How can a binder cover exposed hydrophobic side chains without stranding the acidic groups beside them? This site on AcpXL, a bacterial acyl carrier protein, mixes the two, and a carboxylate that loses its water needs a new polar partner.

Target sequence: MNVNEVYPKVSEIIADVLVIDQDDVTVDKSLIMDLGAESIDFLDLVFQLEKEFKIKIPRGQLEKNARGDLAEDEFEKGGALTERGLAALKSYLSEVPAERFKTNMKVNEIPMLFTVETFCKLVVSALQEQQAVEALA

Starting nanobody (VHH), numbered sequentially along the chain: QVQLQESGGGLVQPGGSLRLSCAASGSSIRYARVGWYRQAPGKQREPVAISTTSGTAIYAEPVKGRFTISRDNAQNKVYLQMNSLKPEDTAVYYCWLRGPGEPRGSWGQGTQVTVSS

The two are predicted to dock like this:
């Protein structure tokens, strides 16, 4: 499955969770900055995505994926991203326009970057991992 | 203007229980999303539990199986039953409510929960 295939259901779920018009839920929209999500809404969103797609999205998976192979102190120091951390984040969040990243970005600002497409990619990745596990069984 | 008042916090030993209550005024919780956040010393405020308008309860991983969110729409109150409390549950607990069409949620003043022997 790809982003285009999951987008209709992901956008429907986002609209239901946030109680907004599905027509406003386009791939480029930031959930927090554009659609009014708060951190507690991500609990509901992740739960609904896991239920709909029959997948698991471990807590902090987006942050873990952004860090990749970097050690924690290579990624951030004192709550701010390092130069390598910011580069890794940009690479992982390739769907996010470069102008949305700040040079002095703090770790607690990372969720503000997450777009509708970010969650579509997360769902696609989780589906691919589940299919790989089931093939080995 | 929505006002939220938490109560029921206190000092409890590990393994103990507390029931937090949140009284809402200025708006009905019937059609609102309601929840609880907590903030431990030196940490960011984090979501704990949410109750959707349909009554579905959803929990953060650290509290699943130990905490139960509930609501009483007739009395306009939200509850958090906290069982099997651990020292890491020590925090100020905030009630949260977001009504239909509201751009942002509303917060209470918080109630302190301390889990210590």

All structures here are computed models of the two proteins together, and all outcomes are predicted rather than measured.

At the start, binder Y37, P47, I50 and W96 surround target I40, while binder T56 and I58 lie against target F47. Binder R33 and R98 form salt bridges with target aspartates. Each mutant is compared with the parent sequence, meaning the best design so far.

## Mutant 1

Q: What does W96D do in CDR3?

A: It is predicted to destabilize the complex and is dropped. Tryptophan hydrogen-bonds to target E38 and rests on target I40, whereas aspartate holds no lasting contact. The binder shifts, and its Y37 loses a hydrogen bond to target S39. A short acid probably cannot replace a ring that offers both a donor and hydrophobic surface.

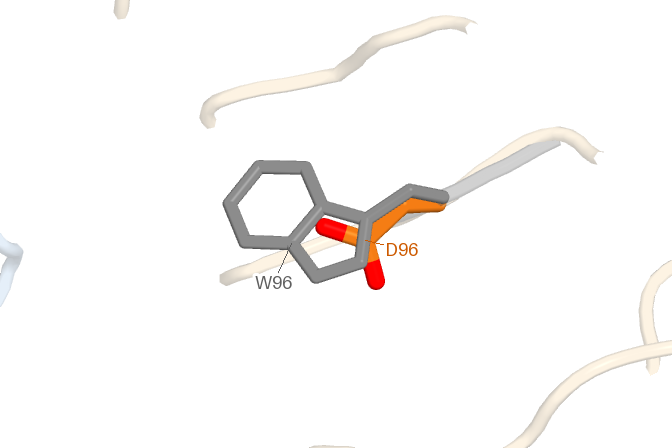
W96D, with the old binder overlaid on the new pose, the old side chain gray and the new orange; target residues, otherwise blue, are too distant to appear. Each close-up shows one of several predicted models, with close polar atoms joined by dashes; the text goes by what most predictions agree on, which may be fewer bonds.

## Mutant 2

Q: How does T56W fare in CDR2?

A: The edit is predicted to destabilize the complex, so threonine stays. Tryptophan keeps the contact with target F47 and reaches target K51, while binder R33 trades a salt bridge with target D41 for one with D16. Touching more of the target does not guarantee a gain.

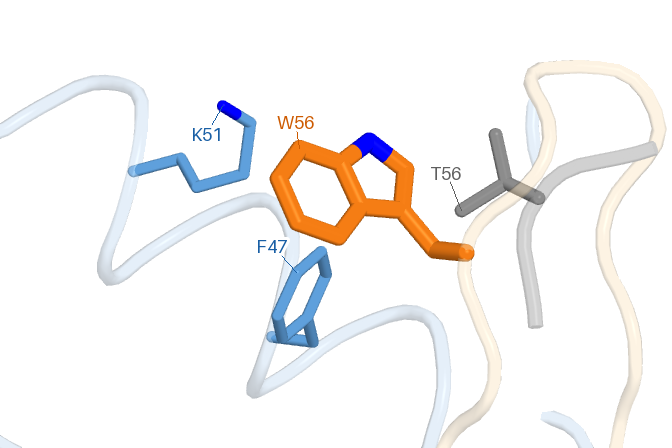
T56W beside target F47 and K51.

## Mutant 3

Q: What follows from I50P in CDR2?

A: Strong destabilization is predicted, and the edit is discarded. Isoleucine sits against target I40, but the mutant cannot be placed reliably. Proline may both remove that packing and distort the binder's strand.

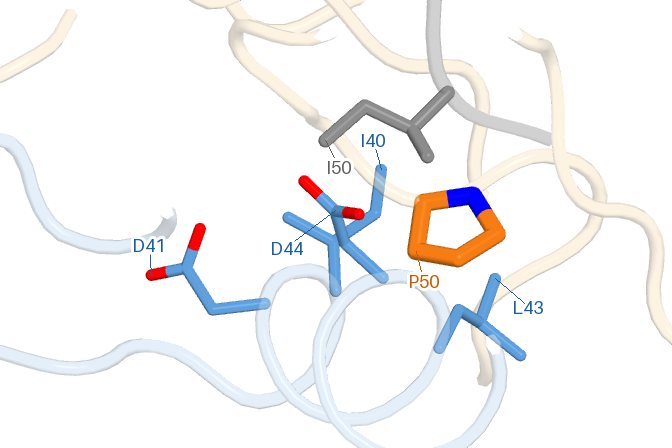
I50P overlaid on the parent pose, with target I40, D41, L43 and D44.

## Mutant 4

Q: What about G35H/I50M/I58M, spanning CDR1 and CDR2?

A: The set is predicted to destabilize the complex greatly and is not kept. In the parent, G35 grazes target I40, I50 presses on it, and I58 covers target L43, D44 and F47. The mutant has no dependable pose. Crowding near target I40 is plausible, though no single edit can be blamed.

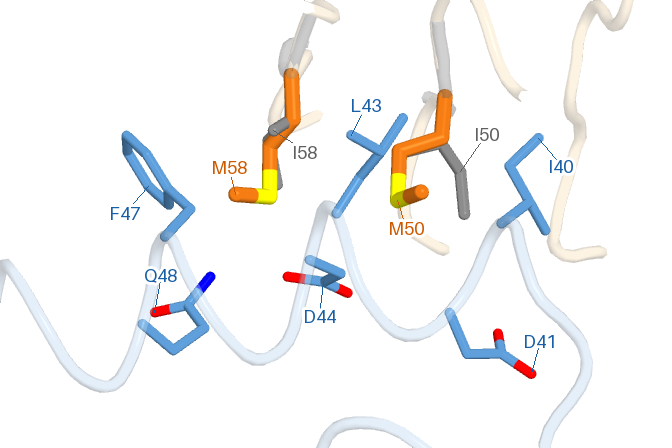
I50M and I58M on the parent pose, near target I40, L43, D44 and F47.

## Mutant 5

Q: How does the complex respond to T52P/T53S/I58V, all in CDR2?

A: The models predict severe destabilization, so the parent sequence stands. Before the edits, T52 brushes target D44, T53 has no steady partner, and I58 lies along the target helix bearing F47. No trustworthy pose remains, so contacts cannot identify the cause.

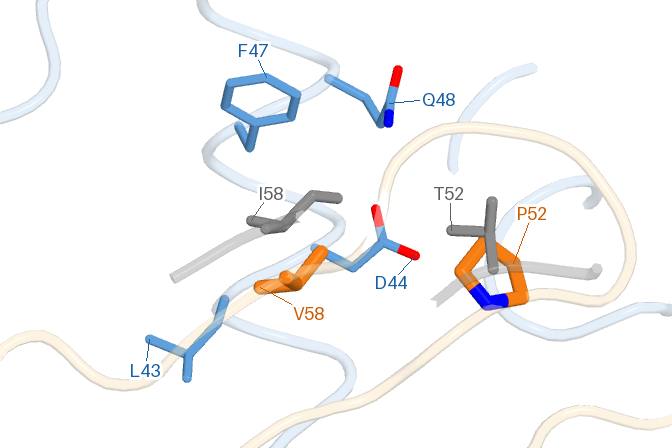
T52P and I58V with target L43, D44, F47 and Q48.

## Mutant 6

Q: What is the effect of T52P/T56I/R104E, across CDR2 and CDR3?

A: These edits are predicted to destabilize the complex sharply and are dropped. Parent T52 and T56 sit by target D44 and F47 respectively, and R104 skims the target loop containing E38. The mutant's placement is uncertain. Charge reversal beside an acid could contribute, but it is not tested alone.

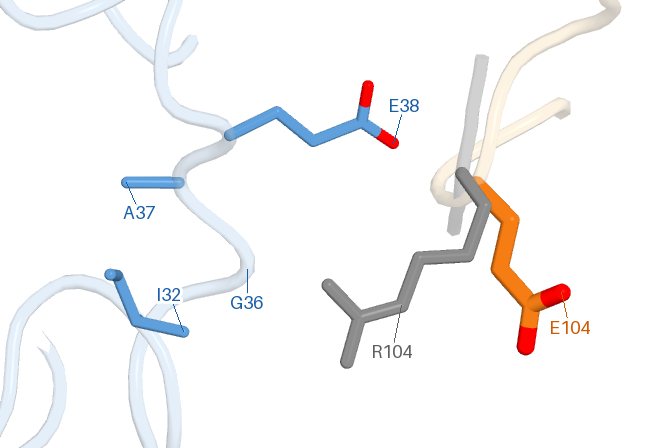
R104E on the parent pose, with target I32, G36, A37 and E38.

## Mutant 7

Q: What does E102V change in CDR3?

A: It is predicted to stabilize the complex and enters the parent sequence. Neither side chain touches the target steadily. Elsewhere, binder Y37 gains a hydrogen bond to target E38, and binder R33 exchanges its salt bridge with target D41 for a salt bridge and backbone hydrogen bond to target D16. Removing a negative charge may ease long-range repulsion from this acidic surface.

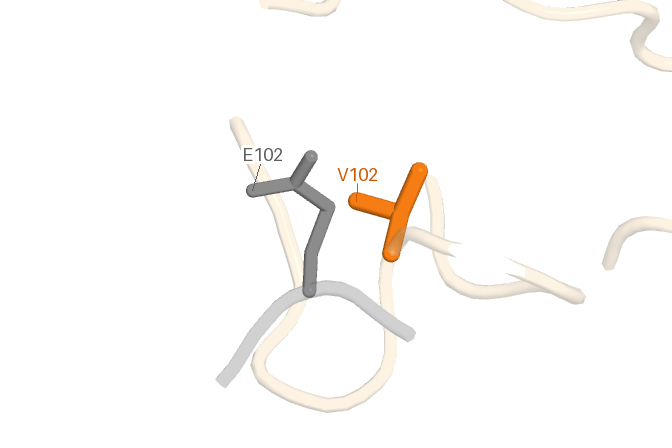
E102V, with no target residue near enough to show.

## Mutant 8

Q: How does T56I behave alone in CDR2?

A: A large destabilization is predicted, and threonine is retained. Both residues contact target F47, but binder W96 loses its packing against target E38, and binder R98 loses its salt bridge to the same acid. Together with T56W, this suggests that hydrophobic replacements suit the position poorly, although the link to those distant losses is unclear.

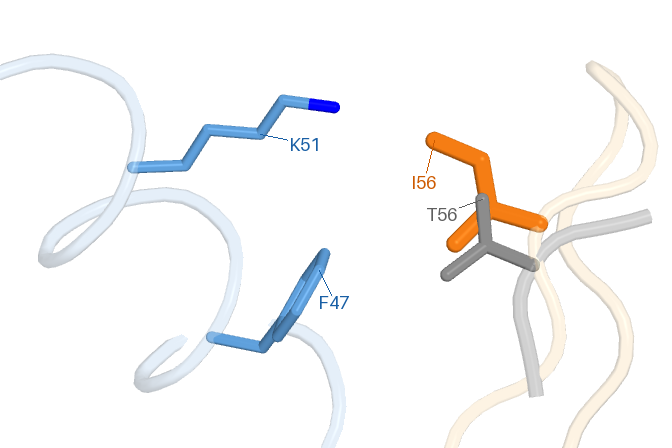
T56I next to target F47 and K51.

## Mutant 9

Q: What happens with I50E in CDR2?

A: Glutamate is predicted to destabilize the complex severely and is rejected. Parent I50 now contacts target I40 and D44, while the mutant finds no convincing pose. A buried negative charge beside an aspartate is probably costly and, as with proline, isoleucine's hydrophobic fit is likely lost.

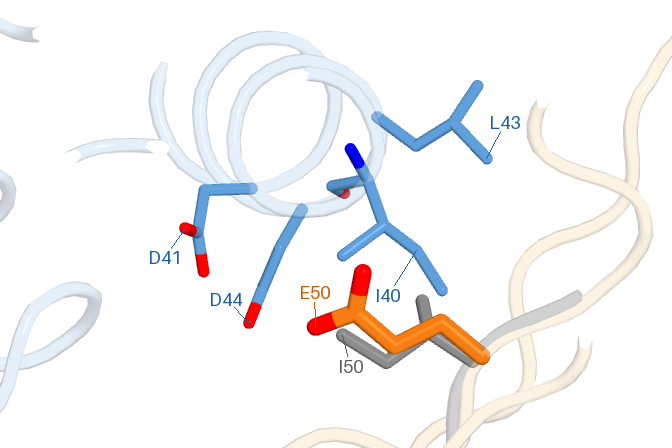
I50E on the parent pose, facing target I40, D41, L43 and D44.

## Mutant 10

Q: How does G35R/R98H/R104K, in CDR1 and CDR3, compare?

A: It is predicted to destabilize the complex strongly, leaving the parent sequence unchanged. Parent R98 bridges target E38 and D41, hydrogen-bonds to the target G36 backbone and leans on target L18 and V19. Binder G35 and R104 make only glancing contacts. With no reliable mutant pose, lost arginine reach and crowding at binder position 35 are both possible causes.

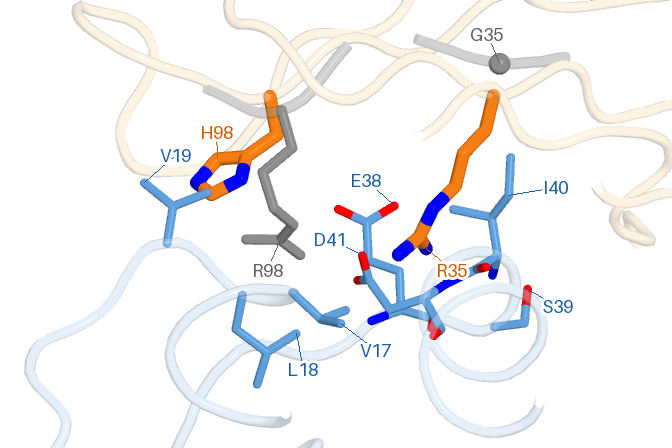
G35R and R98H on the parent pose, near target L18, V19, E38, I40 and D41.

## Mutant 11

Q: What results from T52P/A57S/G105S, in CDR2 and CDR3?

A: The combination is predicted to stabilize the complex and becomes the parent sequence. S105 hydrogen-bonds to target E38, which glycine only brushes in the preceding parent. P52 grazes target D44, and binder position 57 still lacks a steady partner. Binder R33 leaves target D16 for D41 and L18. The serine bond is an appealing explanation, but the edits share the credit.

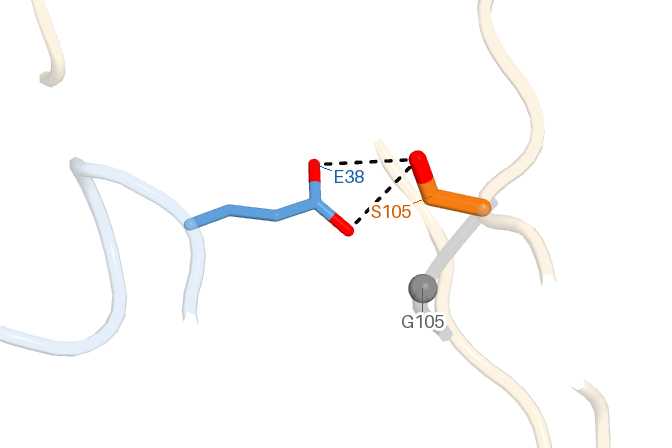
G105S beside target E38.

## Mutant 12

Q: Where does P52F/Y59M/S105L, in the same two loops, lead?

A: It is predicted to destabilize the complex greatly and is set aside. F52 gains packing against target D44 and F47, while M59 loses tyrosine's faint contact with target L43. L105 lies against target E38 and I40 without serine's hydrogen bond. The pose moves, and binder Y37 loses its bond to target S39, so the added bulk may displace useful polar contacts.

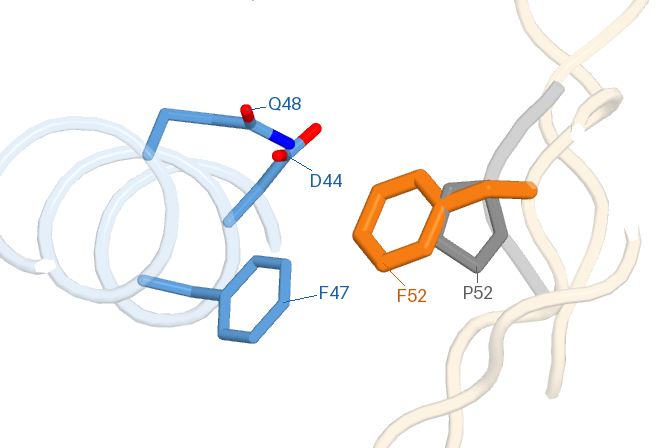
P52F with target D44, F47 and Q48, the old binder overlaid on the new pose.

## Mutant 13

Q: What does R33K do in CDR1?

A: Lysine is predicted to destabilize the complex sharply, so arginine stays. Arginine rests on target L18, hydrogen-bonds to its backbone and pairs with target D41. Lysine bonds to the target V17 backbone instead and pairs with target D41 and D44, while binder P47 loses contact with target L43. Since the charge is preserved, arginine's reach and flat guanidinium group probably matter.

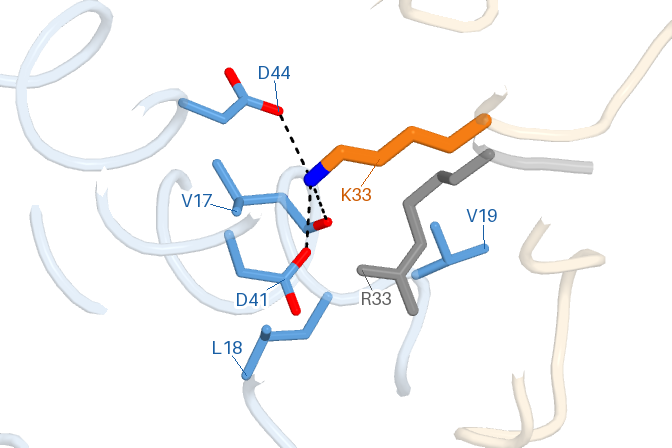
R33K among target V17, L18, V19, D41 and D44.

## Mutant 14

Q: How does S57T/I58V/G101R fare across CDR2 and CDR3?

A: Stabilization is predicted, and all three edits carry forward. V58 keeps isoleucine's contacts with target L43 and F47 but not D44. T57, like serine, has no steady contact, and R101 newly grazes target V19. Extra positive charge or less hydrocarbon against an aspartate might help, but neither is isolated. T52P and I58V, both in mutant 5, are evidently tolerated in this background.

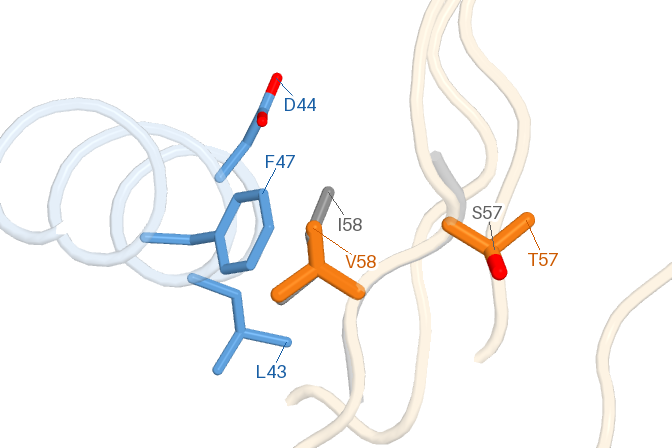
S57T and I58V near target L43, D44 and F47.

## Mutant 15

Q: What is the effect of S105R in CDR3?

A: It is predicted to destabilize the complex strongly and is dropped. Serine's hydrogen bond to target E38 gives way to a salt bridge with target D41. The binder shifts, and its R33 loses that same aspartate and pairs with target D44. The long new side chain may compete for an acid that already has a partner.

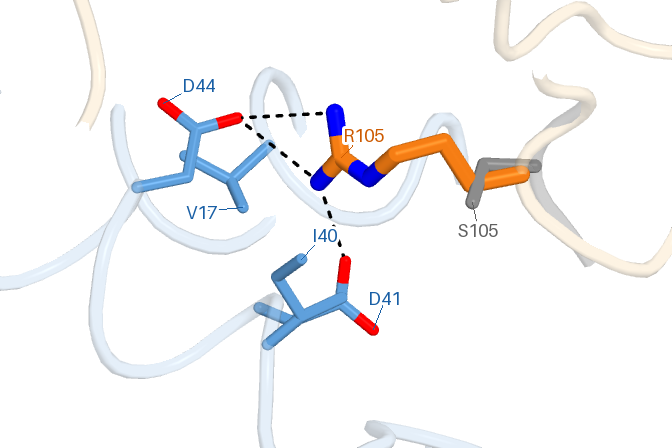
S105R with target V17, I40, D41 and D44, the old binder overlaid on the new pose.

## Mutant 16

Q: What comes of T56R in CDR2?

A: Predicted stability is essentially unchanged, and the parent sequence keeps threonine. Arginine gives up target F47 for salt bridges with target D16 and D44 and contact with target Q48. These gains may simply offset the loss. The position seems to accept polar side chains more readily than isoleucine or tryptophan.

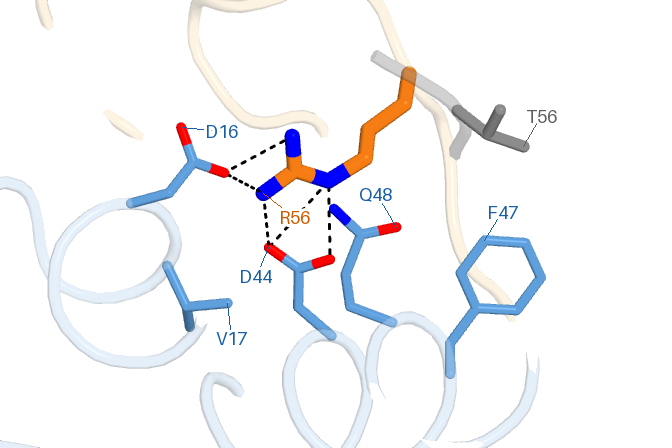
T56R among target D16, V17, D44, F47 and Q48.

## Mutant 17

Q: How does the complex respond to T53S/V102R/S105G, in CDR2 and CDR3?

A: The edits are predicted to destabilize it greatly and are not kept. Binder positions 53 and 102 lack steady contacts before and after. G105 still hydrogen-bonds to target E38, through its backbone, but the pose shifts and binder R33 loses its packing on target L18. This fits a role for the serine side chain without proving it.

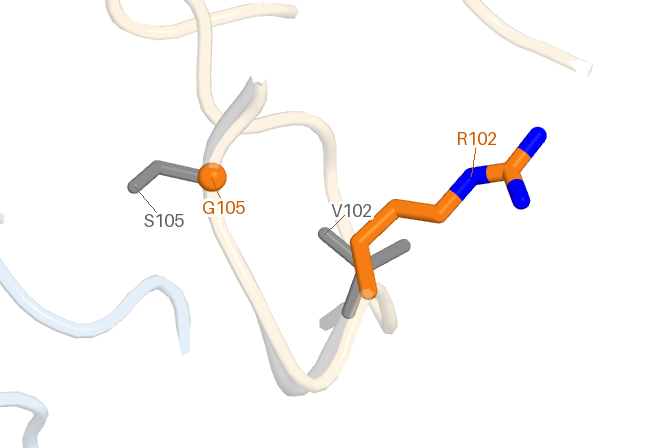
V102R and S105G, the old binder overlaid on the new pose, with no target residue close enough to show.

## What this target wants

The best design is mutant 14, which carries T52P/A57T/I58V/G101R/E102V/G105S relative to the start. It is predicted to form a far more stable complex, with a confidently modeled interface.

Final sequence: QVQLQESGGGLVQPGGSLRLSCAASGSSIRYARVGWYRQAPGKQREPVAISPTSGTTVYAEPVKGRFTISRDNAQNKVYLQMNSLKPEDTAVYYCWLRGPRVPRSSWGQGTQVTVSS

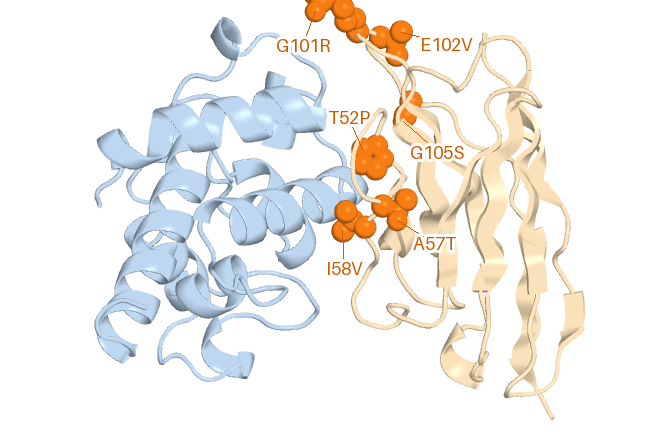
The whole final complex, with the target pale blue, the binder pale orange and side chains that differ from the start as orange spheres.

The predictions favor a snug hydrophobic center. Binder Y37, P47, I50 and W96 enclose target I40, while binder V58 covers target L43 and F47. Beside it, the small, polar T56 also meets target F47.

Around that center, they favor well-placed hydrogen-bond donors: arginine at binder position 33 for target D41 and the L18 backbone, binder Y37 for target S39, and binder W96, R98 and S105 for target E38. Valine is preferred over glutamate at binder position 102, even without direct contact.

On the binder, the predictions argue against acids at 50 or 96, proline at 50, lysine at 33, larger hydrophobic residues at 56 and long side chains at 105. Although the site is acidic, an added salt bridge is not enough to improve predicted binding, and the placement of each charge appears to matter.